The site on this bacterial CBS domain-containing protein posed a mixed chemical problem. Its helices exposed a patch of leucine, valine and isoleucine, bordered by glutamates and arginines. A binder had to cover the nonpolar surface while leaving the neighboring charges with water or a suitable partner.

Target sequence: MKLSEVLFEKGTRVYTAQESDPVLSAVETLVSHNIGALAILDSENNLVGIFSERDILRLVSRNAGQLAKLTVGEFMTRDVVTGHPEQSVDEAMSRMTEKRIRHLPIIQHRKLVGMISIGDLVKARLEETEYHKQQMENLVLGRYPA

The starting design, a 63-residue minibinder with three helices: SKERAELLRLLREFKKLIERVLDQMASPEAAAMHGWSDEDGDTPLAEDAYRKVKAAIAEVEAQ

Structure prediction before any mutation:
Amino acid sequence: MKLSEVLFEKGTRVYTAQESDPVLSAVETLVSHNIGALAILDSENNLVGIFSERDILRLVSRNAGQLAKLTVGEFMTRDVVTGHPEQSVDEAMSRMTEKRIRHLPIIQHRKLVGMISIGDLVKARLEETEYHKQQMENLVLGRYPA
Amino acid sequence: SKERAELLRLLREFKKLIERVLDQMASPEAAAMHGWSDEDGDTPLAEDAYRKVKAAIAEVEAQ
Repeated sequence: MKLSEVLFEKGTRVYTAQESDPVLSAVETLVSHNIGALAILDSENNLVGIFSERDILRLVSRNAGQLAKLTVGEFMTRDVVTGHPEQSVDEAMSRMTEKRIRHLPIIQHRKLVGMISIGDLVKARLEETEYHKQQMENLVLGRYPA
Repeated sequence: SKERAELLRLLREFKKLIERVLDQMASPEAAAMHGWSDEDGDTPLAEDAYRKVKAAIAEVEAQ
């Protein structure tokens, strides 16, 4: 299974923010859309960072009295690991585990085309496993298509 | 004030996010499924963040 297939099932909507955005506004976006990370774009729409739940936990731990004054750019992750739509789910999961990341922005032709979480990949593998199980049952039970 | 009320609303959204993260850590199995790790210190970090955002809300409410 390829990441392009995961994006097709999940949807290609990518939620973004800018470095100058308040942290509190970014948190509201994460909560309202039930997502764990934002892709951070500059004024020319280049991917310059990722702002995640883990970044939020760290910033609160260090800055509890000043939350209203913090910006995304101050706390976002700038060394962004990205994926490509043609990569396999297994390759992406292995890399995310090795790099200890939970979210992977997907780039094609220098454009941000999606965002995939580790949970999205786990779901995709579970669904793939169920599909293969069903095909084997159909062969054993004589239900296979002609 | 409107600014204070908006700040409280946003801080409560922050609290909701941290509560969601803590729910994802409710068991070792849930934490693994969502990519949280005790070896990375995620659980104590989330618990500390929760305590601190609650204190921030209380401080603004007291103003």

All structures and binding outcomes described here were computed, and none was measured. Each variant was compared with the baseline, the best design up to that point, which was initially the starting design.

## Variant 1: G35Y

With G35Y, the binder was predicted to bind much more weakly. The glycine, in the loop after helix 2, had only grazed target R54, R102 and I118. Tyrosine rested against I118, but the loop may have needed glycine's small size or backbone freedom.

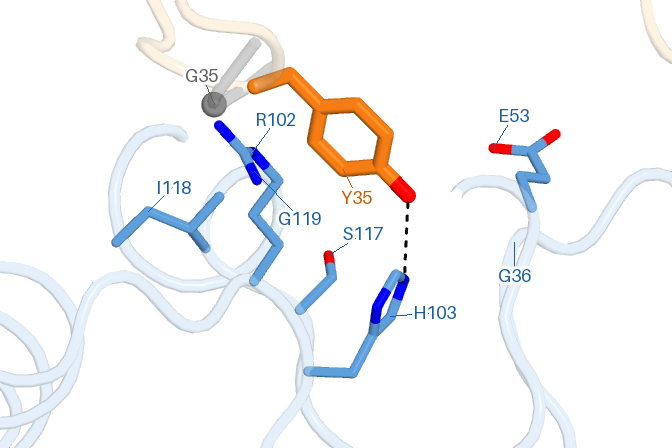
G35Y near target R102 and I118, with the old side chain gray, the new one orange and target residues blue. The close-ups each come from a single predicted structure, whose polar contacts are dashed; the text counts only contacts that most of the models share.

## Variant 2: V21R

V21R, in helix 1, was predicted to weaken binding. Valine had lain against target E53, and arginine added a salt bridge to it. However, binder R20 lost its hydrogen bonds to the backbone of target L30 and I35, and binder K16 left target V31. The new arginine probably disturbed R20, which already paired with E53.

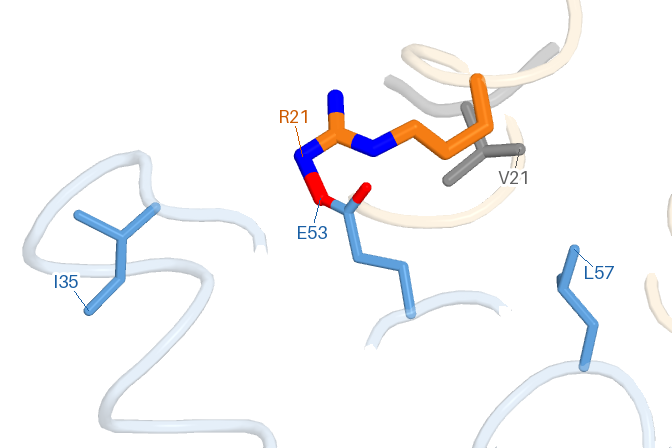
V21R beside target I35, E53 and L57.

## Variant 3: I18A

Predicted affinity was higher with I18A, which entered the baseline. Alanine in helix 1 scarcely reached target L57, isoleucine's former partner. In helix 3, binder A46 also left L57, while binder V53 met target V60. The smaller residue may have let the helices settle differently, though the contacts gave no clear explanation.

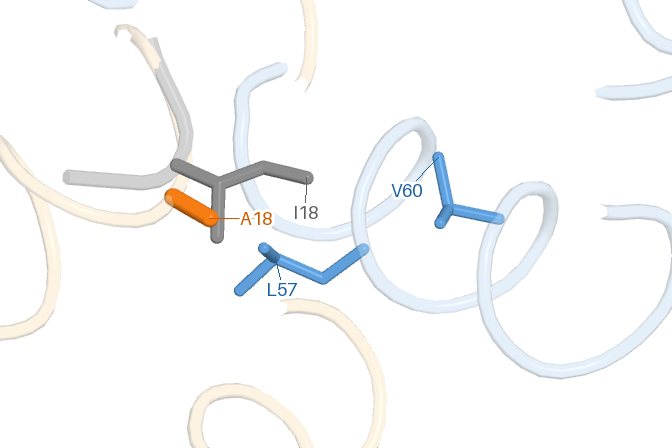
I18A with target L57 and V60.

## Variant 4: A18I and D23Y

Combining A18I and D23Y in helix 1 left predicted affinity about the same, and neither was kept. Binder I18 and A46 regained target L57, while position 23 made no lasting target contact as aspartate or tyrosine. Fuller coverage of L57 thus brought no evident benefit in this pairing.

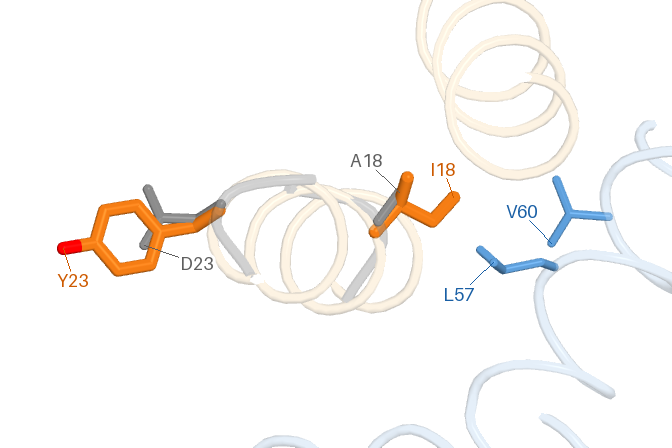
A18I and D23Y, shown with target L57 and V60.

## Variant 5: R20H and M33W

The variant carrying R20H and M33W had much lower predicted affinity. In helix 1, R20 had formed a salt bridge with target E53 and hydrogen bonds to N34 and the backbone of L30 and I35. The shorter histidine merely brushed N34 and E53. In helix 2, tryptophan kept methionine's contact with target V122 and added L126. The lost polar network was a plausible cause, but the replacements were not separated.

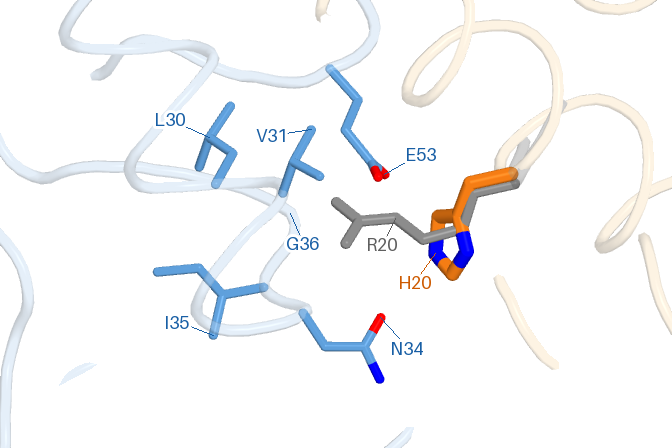
R20H among target L30, N34, I35 and E53.

## Variant 6: G35I

G35I was predicted to weaken binding greatly. Unlike glycine, isoleucine made firm contact with target I118, and its backbone hydrogen-bonded to target R102. As with tyrosine, added contact accompanied a poorer result, suggesting that a bulky side chain strained this loop.

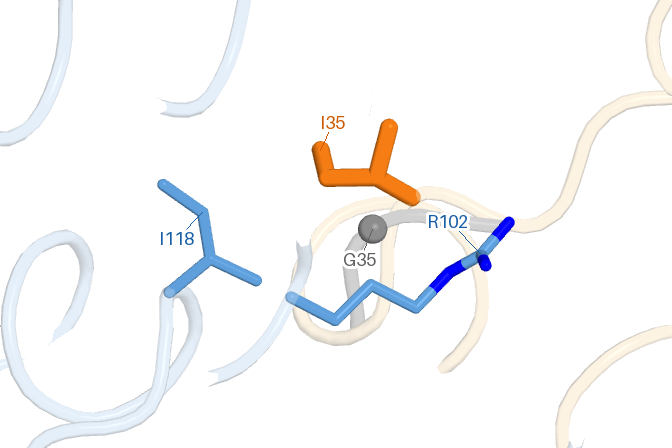
G35I next to target R102 and I118.

## Variant 7: R20Y

Predicted affinity fell sharply with R20Y alone. Tyrosine only skimmed target E53, arginine's salt bridge and hydrogen bonds disappeared, and binder L17 lost target L30. This part of the site appeared to need arginine's long reach and positively charged tip, which can donate hydrogen bonds in several directions.

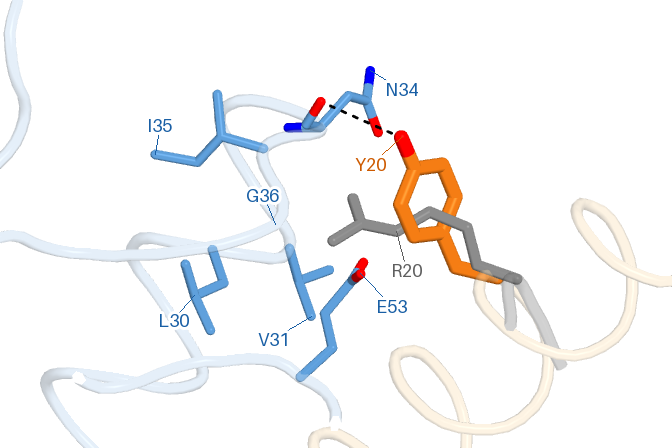
R20Y facing target L30, N34, I35 and E53.

## Variant 8: R9F

R9F made no appreciable difference to predicted affinity and was not retained. Early in helix 1, a salt bridge to target E28 gave way to a ring lying against target L24 and E28. Nonpolar contact may have offset the lost ion pair, or neither mattered much.

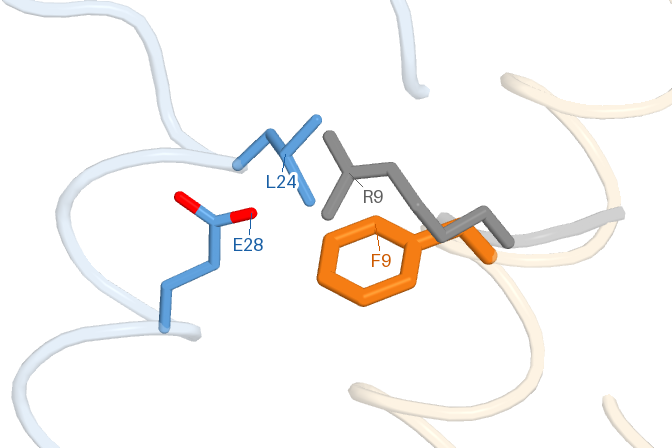
R9F alongside target L24 and E28.

## Variant 9: G35E and W36V

Together, the loop replacements G35E and W36V were predicted to weaken binding severely. W36 had nestled among target E53, R54, L57 and R102, with G35 beside it. The variant could not be placed reliably on the target, so its contacts were unknown. Losing either the large ring or the flexible glycine could have been responsible.

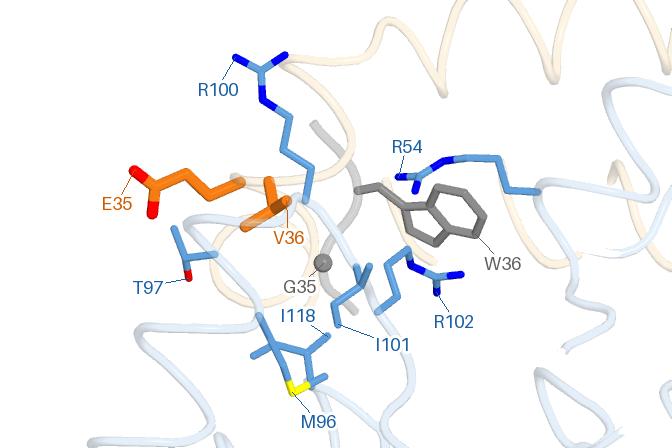
G35E and W36V, laid onto the earlier design's pose, near target R54, R100, R102 and I118.

## Variant 10: D40E

Predicted binding was essentially unchanged by D40E, and the baseline kept aspartate. Both acids formed a salt bridge from the loop to target R100, and the longer glutamate also lay against it. The position seemed to tolerate either length with the charge preserved.

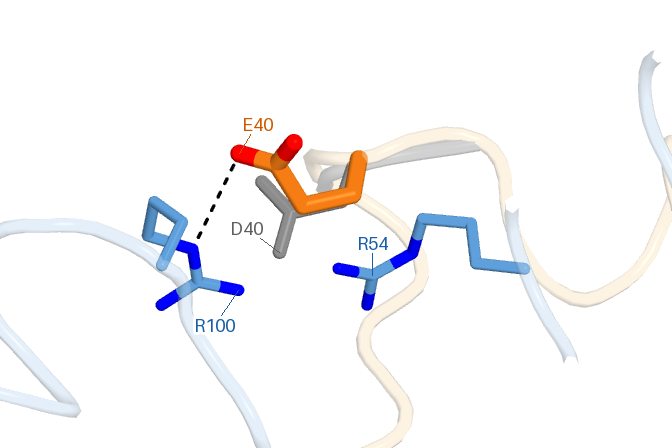
D40E with target R54 and R100.

## Variant 11: H34P and W36Y

A binder with H34P and W36Y was predicted to bind far more weakly. Proline, at the end of helix 2, lost histidine's backbone hydrogen bond to target R102 and just grazed T97. Tyrosine touched target R102 and I118 but gave up tryptophan's contacts with E53, R54 and L57. A constrained backbone, a smaller ring or both could have explained the decline.

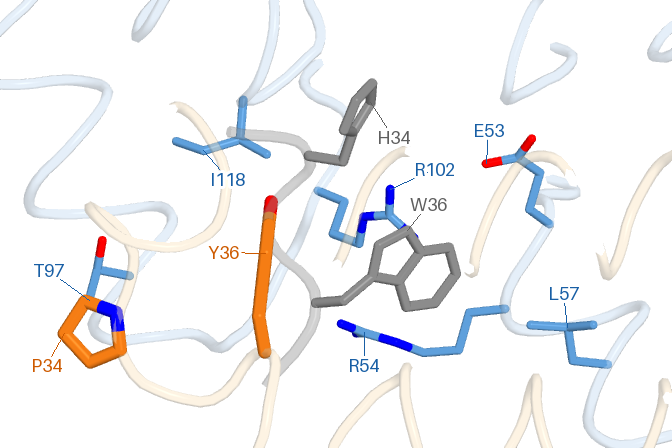
H34P and W36Y amid target E53, R54, L57, T97, R102 and I118.

## Variant 12: D42Y

D42Y, in helix 3, gave much lower predicted affinity. Tyrosine still touched target R54 but could not reproduce aspartate's salt bridge, and binder W36 lost R54 too. The carboxylate may have both balanced that arginine's charge and held it against the tryptophan.

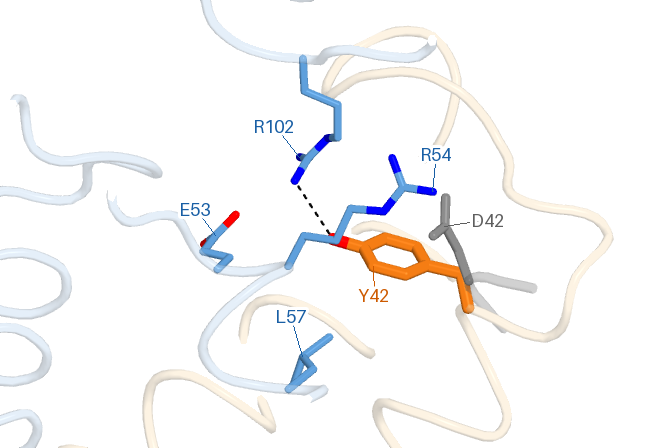
D42Y near target E53, R54, L57 and R102.

## Variant 13: L45Y

The L45Y variant was predicted to bind more weakly. Leucine in helix 3 had covered target L57 and R58. Tyrosine kept R58, reached S61 and hydrogen-bonded to R62, but left L57, while binder F14 lost target V23 and L59. The new polar contact apparently did not repay the disturbed nonpolar fit.

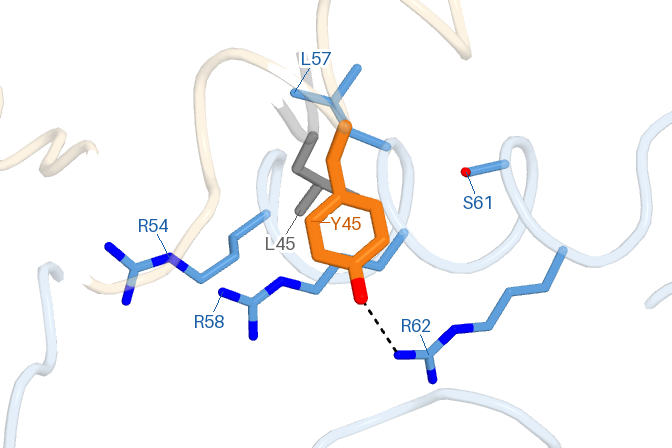
L45Y with target L57, R58, S61 and R62.

## Variant 14: Q24R and D48E

Pairing Q24R with D48E lowered predicted affinity substantially. In helix 1, glutamine had been marginally near target E53 and R102, and arginine formed a salt bridge to E53. In helix 3, glutamate touched target S61 without aspartate's hydrogen bond. Either replacement could have been at fault, although, as with V21R, another arginine at E53 accompanied a decline.

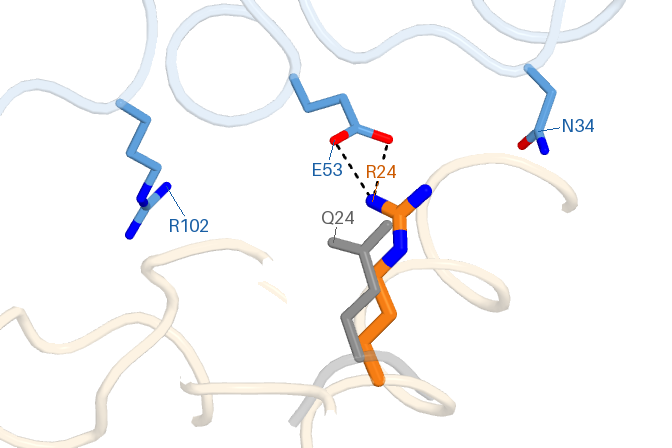
Q24R beside target N34, E53 and R102.

## Variant 15: W36E

On its own, W36E was predicted to weaken binding drastically, and no dependable bound arrangement emerged. Glutamate might have seemed a match for target R54 and R102, but tryptophan had also contacted acidic E53 and nonpolar L57. Its broad ring probably suited this mixed surface better than a small charged group did.

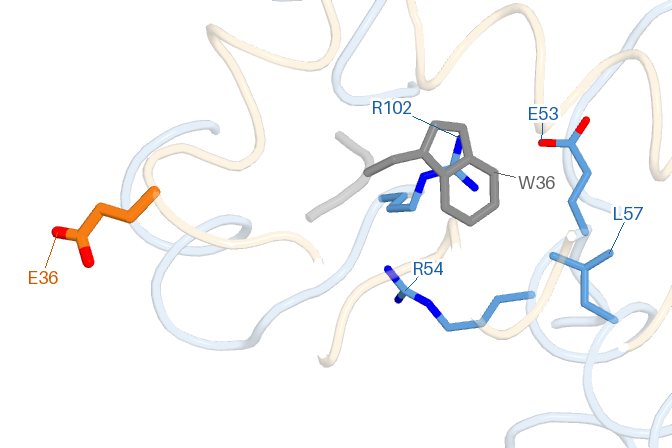
W36E, laid onto the earlier design's pose, among target E53, R54, L57 and R102.

## Variant 16: F14R

Predicted affinity was far lower for F14R. From helix 1, phenylalanine had occupied a hydrophobic patch formed by target V23, V27, I56, L59, V60 and L67. Arginine retained only V60 and L67, probably because its charge was costly to bury there.

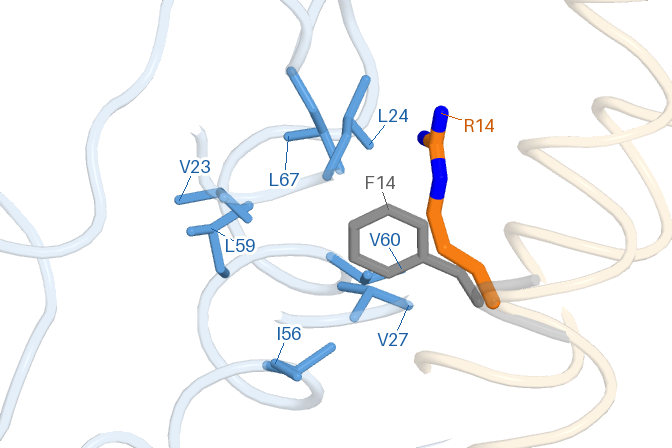
F14R at target V23, V27, I56, L59, V60 and L67.

## Variant 17: L10E and F14Y

L10E and F14Y, both in helix 1, were jointly predicted to weaken binding. Glutamate kept leucine's contact with target L24, reached L67 and A68, and hydrogen-bonded to the A68 backbone. Tyrosine held target V27, V60 and L67 but lost V23, I56 and L59. Both brought polar groups to a hydrophobic surface, a likely cost that could not be assigned to either alone.

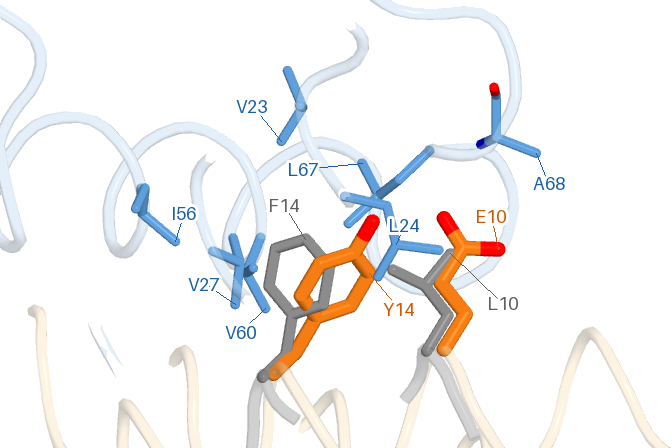
L10E and F14Y with target V23, L24, V27, I56, V60, L67 and A68.

## Variant 18: F14M

With F14M, the binder was predicted to bind more tightly, and methionine joined A18 in the baseline. It kept phenylalanine's contacts with target V27, I56 and V60 while giving up V23, L59 and L67. Nearby, binder L10 reached target V23, and binder R9 and E13 met target L24 and E28, respectively. A flexible side chain that remained nonpolar may have let helix 1 seat more comfortably.

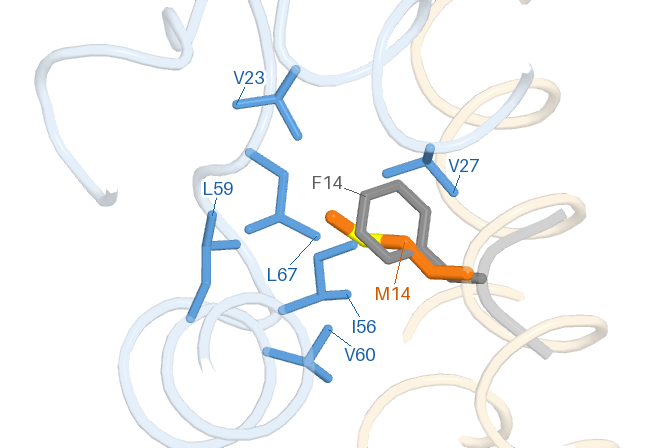
F14M against target V23, V27, I56, L59, V60 and L67.

## Variant 19: A18I and H34F

A18I combined with H34F was predicted to strengthen binding, and both were kept. Isoleucine restored the contact with target L57, while phenylalanine preserved histidine's backbone hydrogen bond to target R102. Binder M14 gained target L24, and binder L17 gained target V27. Isoleucine had shown no advantage earlier, which hinted at a role for F34, but H34F was never tried alone and its contacts did not explain the gain.

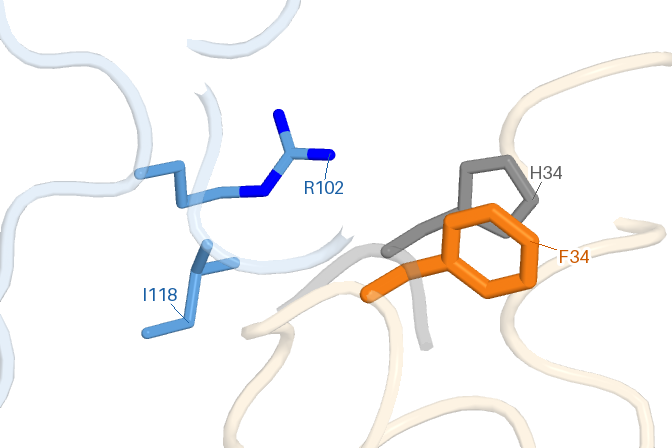
H34F near target R102 and I118.

## The final design

Variant 19 was the best design overall: SKERAELLRLLREMKKLIERVLDQMASPEAAAMFGWSDEDGDTPLAEDAYRKVKAAIAEVEAQ

With position 18 back to isoleucine, it differed from the start only by F14M and H34F. It was predicted to bind much more tightly than the starting design, and its interface was modelled with confidence.

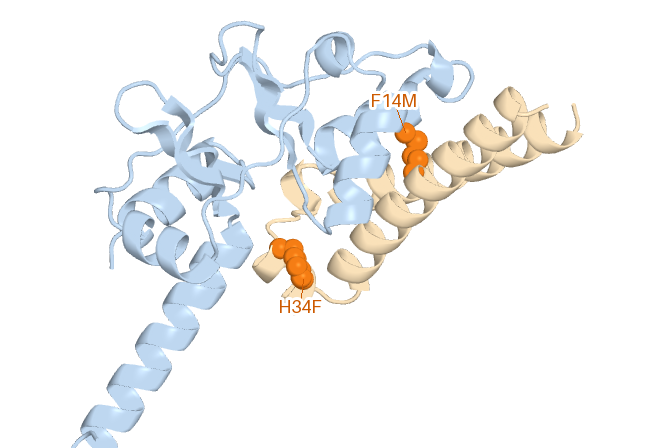
The final complex, with the target pale blue, the binder pale orange and side chains that differ from the start as orange spheres.

## What the target wanted

The predictions favored nonpolar side chains over the target's hydrophobic patch. Binder M14 and L17 covered the region around target V27, with methionine preferred to phenylalanine at position 14 and arginine strongly disfavored. Binder L45 did better than tyrosine at target L57, while position 18 accepted alanine or isoleucine depending on its companions.

Along the polar border, the predictions favored binder R20 for target E53 and the nearby backbone, binder D42 for target R54, and either acid at binder position 40 for target R100. In the loop they favored glycine at 35 and tryptophan at 36, preceded by F34 in combination with I18.

The changes to avoid, by these predictions, were bulk at binder position 35, loss of the tryptophan, aromatic rings in place of R20 or D42, and probably further arginines near target E53. A new contact was often a poor trade when it displaced an existing, well-matched interaction.